# Fitting an antibody to an anti-anti-sigma factor

How can an antibody grip a surface where acidic and basic side chains lie beside greasy helical patches? Covering hydrocarbon is generally favorable, but burying a charge without a partner is costly. That is the problem posed by this site on an anti-anti-sigma factor from Actinopolymorpha.

Target sequence: MAATALLHDQVIVNLTEDLLAEGTADLRWQLHDLVLAGSRQIIVDVSAVDRVSSTAVAALLTAHRACRARGGGVVIRRPSRRTLDLLHHTGLHRILEVEENP

Starting antibody Fv: VH: QVQLVQSGAELKKPGASVKLSCKASGYTFTDDEMSWVKQATGQGLEWIGEILPMFSLPYYNEKFKGRATLTADKSTSTAYMELRSLRSEDSAVYFCARDKQAIGMDIWGTGTTVTVSS VL: DIQMTQSPSSLSASVGDRVTITCKASDHLKRSLAWYQQKPGQAPRLLISGASKLHTGVPSRFSGSGTGKDYTLTISSLQPEDFATYYCQQSRDDPYTFGGGTKVEIK

Nothing here is measured in a laboratory: both the structures and the outcomes are computed. Numbering is sequential along each chain, and antibody residues are marked heavy-chain or light-chain. Each mutant is built on, and compared with, the best design so far.

## Mutant 1

Is binding lost with heavy-chain Q101Y and light-chain D94K? The glutamine, in CDR-H3, lies against target L20, V52 and S53 and hydrogen-bonds to R51 and S53. The aspartate, in CDR-L3, makes a backbone hydrogen bond with target D50, despite their like charges.

Result: Yes, predicted binding declines sharply, and the starting design stays. No reliable complex emerges. Tyrosine may be too bulky here, though the lysine could also be responsible.

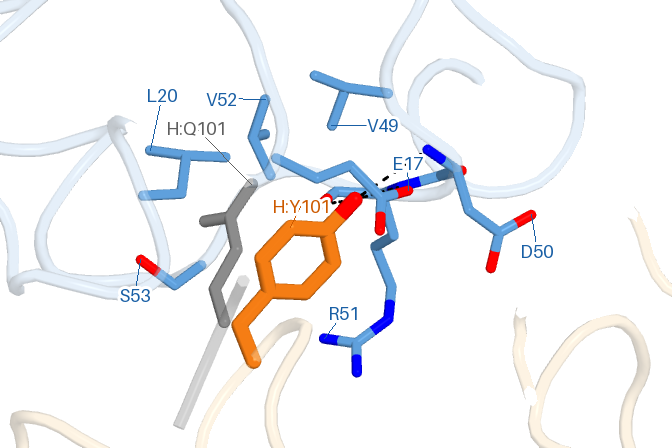
Heavy-chain Q101Y near target L20, R51, V52 and S53, with the old side chain gray, the new one orange and target residues blue. Dashes in these pictures mark polar contacts in a single prediction; the text goes by what most predictions agree on, which may be fewer bonds.

## Mutant 2

Does the heavy-chain L57F, light-chain Y96F variant lose affinity for the target? The CDR-H2 leucine touches target L86 and H89. The CDR-L3 tyrosine rests against target D50, R51 and R82, hydrogen-bonding to D50 and R82.

Result: No, it gains predicted affinity, and both substitutions carry forward. Heavy-chain F57 now also reaches target D85, light-chain F96 keeps only R51, and heavy-chain E33 gains a hydrogen bond to target S54. Broader coverage of the helix may help, though the substitutions cannot be credited separately.

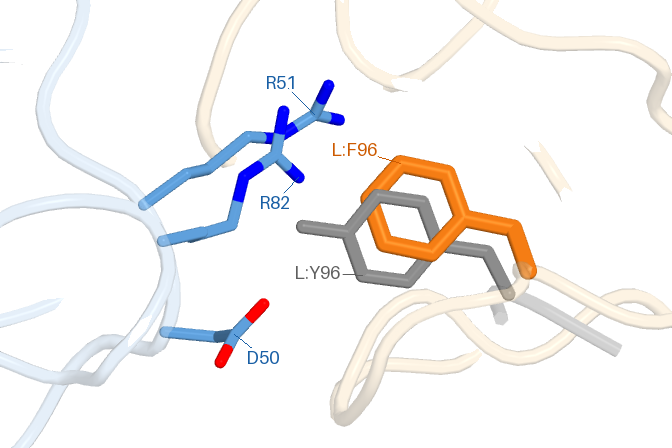
Light-chain Y96F beside target D50, R51 and R82.

## Mutant 3

Is it true that heavy-chain F55T and light-chain R92K would leave binding unaffected? The CDR-H2 phenylalanine nestles among target S54, V57, L86, T90 and L92, while the arginine grazes target D50.

Result: No, predicted binding would drop steeply, so neither is kept. The antibody cannot be placed with confidence. Small, polar threonine probably covers this largely hydrophobic patch poorly.

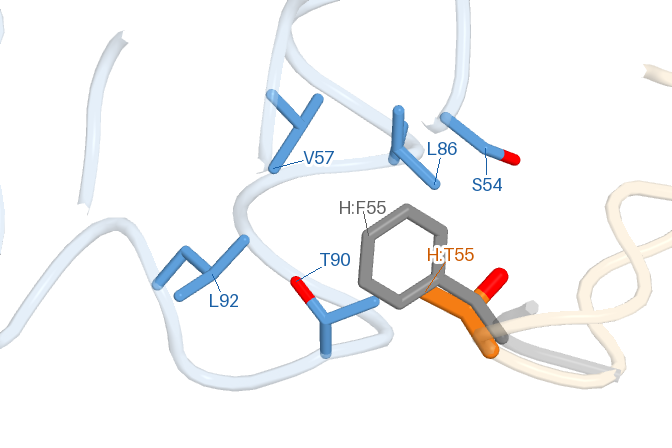
Heavy-chain F55T among target S54, V57, L86, T90 and L92.

## Mutant 4

How is binding affected by heavy-chain L52S and light-chain S32A? The leucine contacts target L86, and the serine hydrogen-bonds to target E17.

Result: It isn't, really, in the prediction, and neither is adopted. Heavy-chain S52 hydrogen-bonds to target S54, while light-chain A32 leans on target E17. Opposite trades between polar and nonpolar contact may cancel out.

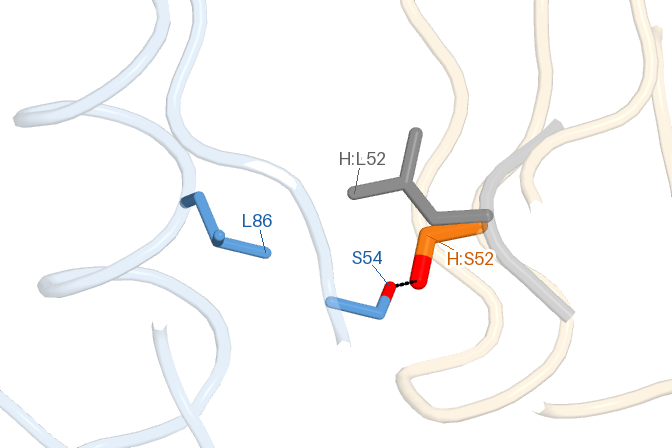
Heavy-chain L52S near target S54 and L86.

## Mutant 5

Is binding lost with heavy-chain F55G and F57Y? The first ring covers the target patch around V57 and L86, and the second lies along target D85, L86 and H89.

Result: Yes, computed binding falls heavily, and both phenylalanines stay. There is no trustworthy bound structure. Glycine removes a whole side chain and loosens the loop, which seems more disruptive than tyrosine's added hydroxyl.

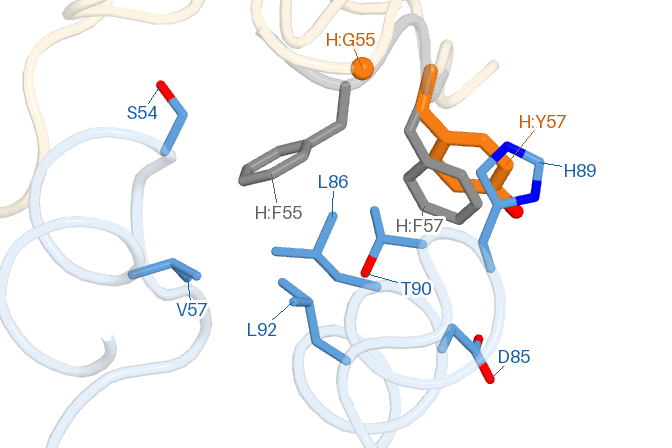
Heavy-chain F55G and F57Y facing target V57, D85, L86, H89 and T90.

## Mutant 6

Does the heavy-chain S56T, D99E variant lose affinity? The serine only brushes target H89, while the CDR-H3 aspartate forms a salt bridge with target R51.

Result: No, predicted affinity is preserved, but the best design so far stands. Threonine remains peripheral and glutamate keeps the salt bridge, suggesting that either acid can serve.

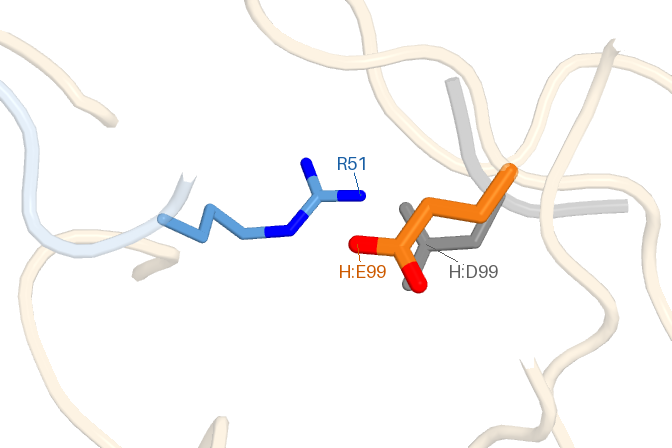
Heavy-chain D99E beside target R51.

## Mutant 7

Is it true that heavy-chain F57L and D99K would leave binding unaffected? The phenylalanine spans target D85, L86 and H89, and the aspartate pairs with target R51.

Result: No, modelled binding would drop, and the pair is set aside. Leucine loses target D85, and lysine finds no lasting partner. Heavy-chain E33 takes up target R51 but releases S54. Both the reduced coverage and a positive charge near arginine plausibly hurt.

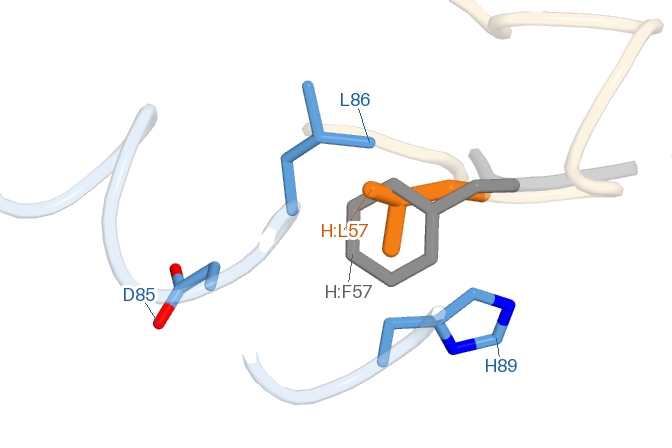
Heavy-chain F57L against target D85, L86 and H89.

## Mutant 8

How is binding affected by heavy-chain F57V and light-chain F96I? The heavy-chain ring lies on target D85, L86 and H89, and the light-chain ring on target R51.

Result: Very negatively, by prediction, so both rings remain. No credible binding arrangement appears. Valine may be too short to reach across the helix, but this mutant alone cannot separate the two losses.

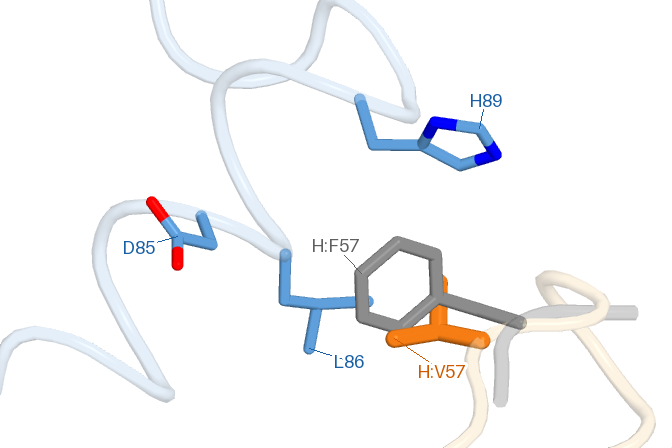
Heavy-chain F57V near target D85, L86 and H89.

## Mutant 9

Is binding lost with heavy-chain F57R and Y59Q? Beside the phenylalanine's contact with target D85, L86 and H89, the tyrosine rests on target R82 and hydrogen-bonds to its backbone.

Result: Yes, expected binding declines greatly, and neither is retained. The complex becomes too uncertain to read. Flexible polar side chains probably replace two flat surfaces poorly, even with acidic target D85 nearby.

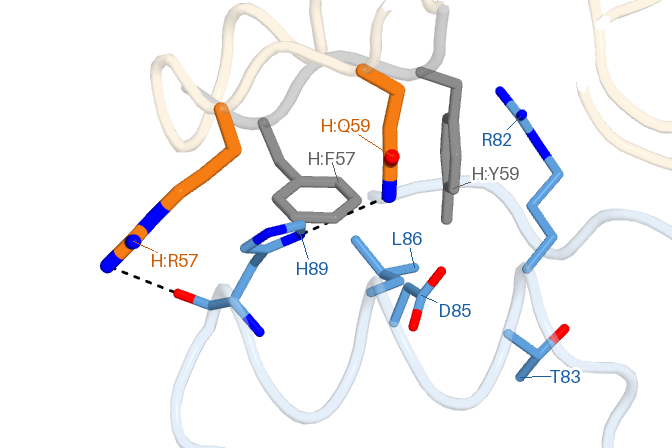
Heavy-chain F57R and Y59Q near target R82, D85, L86 and H89.

## Mutant 10

Does the heavy-chain K100I, light-chain D93E variant lose affinity? The lysine skims target R51, and the aspartate sits close to the like charge of target D50.

Result: No, computed affinity is preserved, and the design is left as it was. Both new residues make only glancing contact with those same partners, which may be why they matter little.

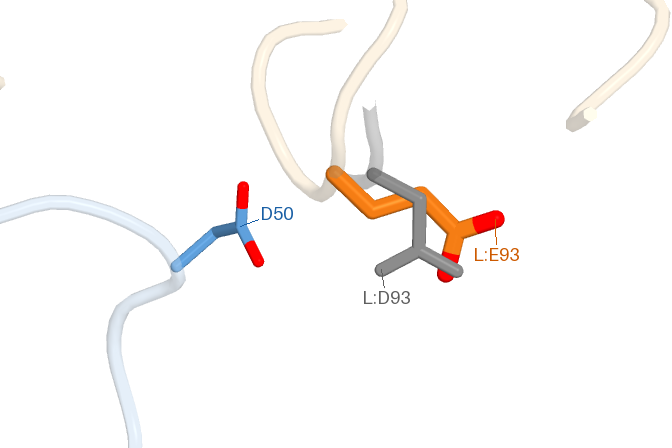
Light-chain D93E near target D50.

## Mutant 11

Is it true that heavy-chain Q101T and I103V would leave binding unaffected? The glutamine contacts target L20, R51, V52 and S53, with hydrogen bonds to R51 and S53. The isoleucine hardly reaches target A21.

Result: No, predicted binding would rise, making this the best design so far. Threonine gives up the hydrogen bonds but still touches target R51 and S53, while heavy-chain V103 and A102 both settle against target A21. Smaller side chains may together let CDR-H3 sit closer.

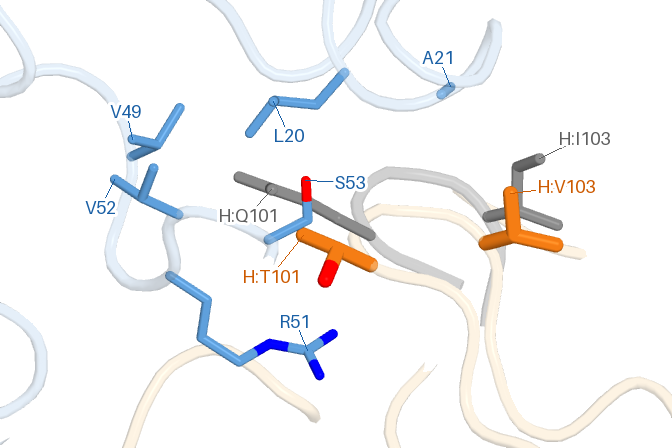
Heavy-chain Q101T and I103V near target L20, A21, R51 and S53.

## Mutant 12

How is binding affected by heavy-chain S56I and light-chain F96I? The serine lies at the fringe of target H89, and the phenylalanine presses against target R51.

Result: Hardly at all in the model, and neither carries forward. Heavy-chain I56 stays marginal, light-chain I96 keeps target R51, and light-chain D94 gains a salt bridge to that arginine. Tolerance of isoleucine here points to heavy-chain F57V as the likelier problem in mutant 8.

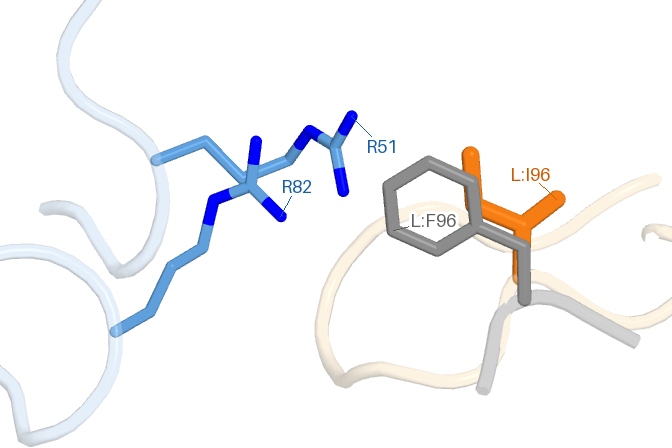
Light-chain F96I beside target R51 and R82.

## Mutant 13

Is binding lost with heavy-chain M54H and V103K? The methionine lies across target S54 and T55, and the valine meets target A21.

Result: Yes, predicted binding declines severely, and both are dropped. Histidine makes only faint contact with target S54. Lysine forms a salt bridge with target E22, but heavy-chain A102 loses target L20 and A21, and light-chain K53 loses its bridge to target D18. The new charge pair apparently cannot repay these losses.

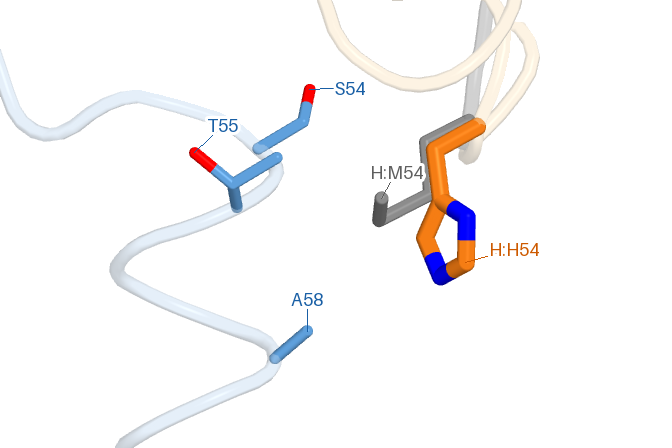
Heavy-chain M54H near target S54, T55 and A58.

## Mutant 14

Does the heavy-chain F55H, light-chain S91E variant lose affinity? The phenylalanine contacts target S54, V57, L86 and T90, while the serine just reaches target R51.

Result: Yes, much of the modelled affinity is lost, so neither is kept. Glutamate bridges to target R51, but histidine retains only L86 and T90, and heavy-chain E33 stops hydrogen-bonding to target S54. A smaller, more polar ring probably suits this patch badly.

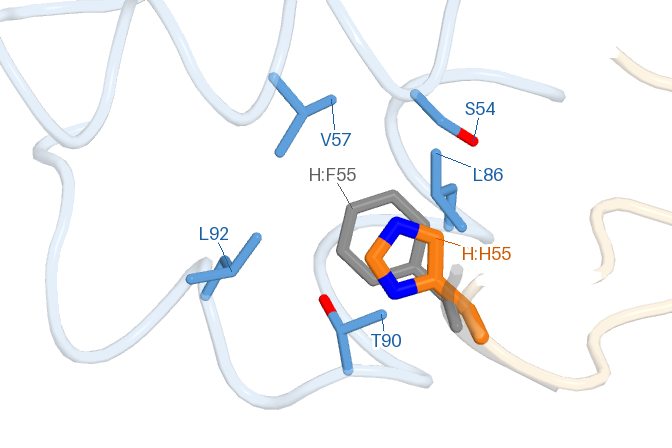
Heavy-chain F55H among target S54, V57, L86 and T90.

## Mutant 15

Is it true that light-chain K30R and H55Q would leave binding unaffected? Neither the CDR-L1 lysine nor the CDR-L2 histidine has a consistent contact with the target.

Result: No, computed binding would rise, and both carry forward. Arginine forms a salt bridge with target D50 and a hydrogen bond to the backbone of S47, while glutamine stays out of contact. Arginine's broad, hydrogen-donating tip is the likelier cause, although it is not tested alone.

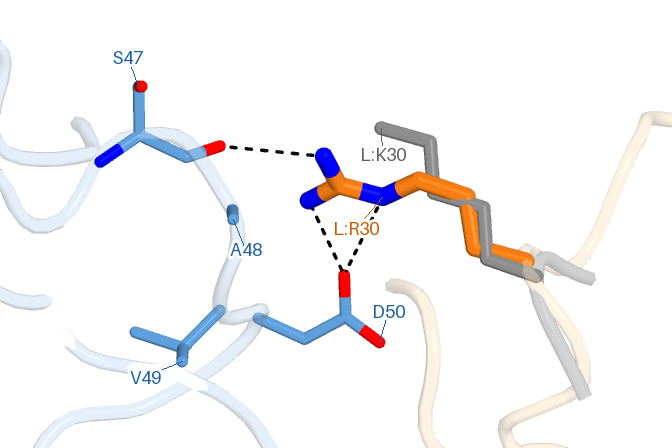
Light-chain K30R beside target S47 and D50.

## Mutant 16

How is binding affected by heavy-chain T30S and F55M? The threonine lightly touches target S54, and the phenylalanine sits among target S54, V57, L86 and T90.

Result: Negatively, with a large predicted loss, and neither is adopted. Both new residues keep the old partners, and heavy-chain M54 merely loses target A58, so the contacts do not explain so large a fall. A rigid ring may fill the patch better than flexible methionine.

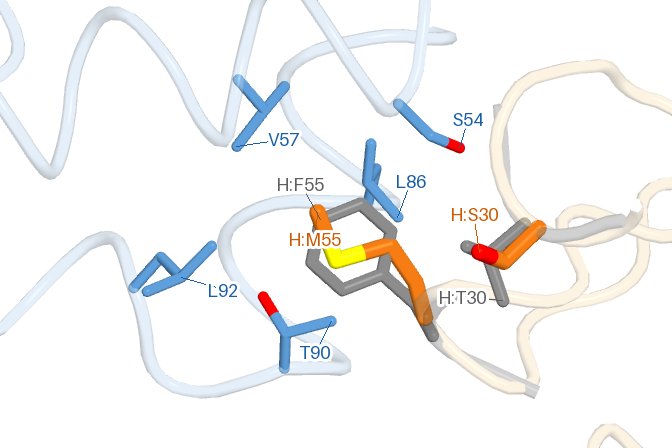
Heavy-chain F55M and T30S near target S54, V57, L86 and T90.

## What does this target want from a binder?

The best design overall is mutant 15, with a confidently modelled interface and far better predicted binding than the start. It carries heavy-chain L57F, Q101T and I103V, and light-chain K30R, Y96F and H55Q.

Final sequence: VH: QVQLVQSGAELKKPGASVKLSCKASGYTFTDDEMSWVKQATGQGLEWIGEILPMFSFPYYNEKFKGRATLTADKSTSTAYMELRSLRSEDSAVYFCARDKTAVGMDIWGTGTTVTVSS VL: DIQMTQSPSSLSASVGDRVTITCKASDHLRRSLAWYQQKPGQAPRLLISGASKLQTGVPSRFSGSGTGKDYTLTISSLQPEDFATYYCQQSRDDPFTFGGGTKVEIK

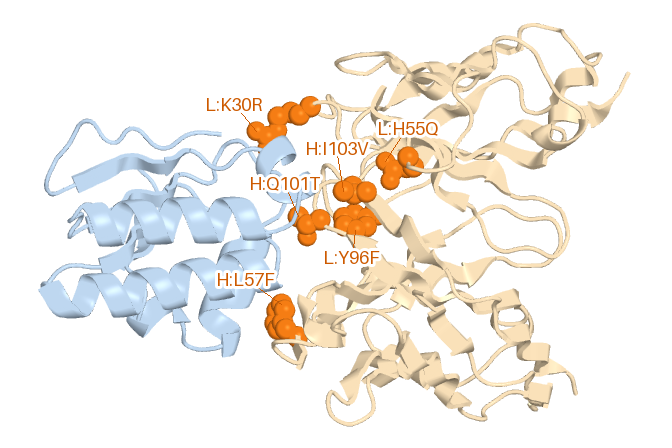
The whole final complex, with the target pale blue, the antibody pale orange and side chains that differ from the start as orange spheres.

Since every mutant pairs two substitutions, the lessons for single positions are inferences. The predictions favor phenylalanine at heavy-chain 55, over target V57, L86 and T90, and at heavy-chain 57, along target D85, L86 and H89. They also favor keeping heavy-chain M54 and Y59 alongside. In CDR-H3, compact heavy-chain T101, A102 and V103 suit the surface around target L20, A21 and S53.

At the charged part of the site, they favor acids at heavy-chain 50 and 99 facing target R51, with the former also reaching R82. Arginine at light-chain 30 complements target D50, and a nonpolar residue at light-chain 96 suits target R51. Heavy-chain 56 and 100 appear tolerant.

The predictions argue against replacing either CDR-H2 phenylalanine, placing bulk at heavy-chain 101 or positive charge at heavy-chain 99, and gaining a salt bridge at the expense of close packing.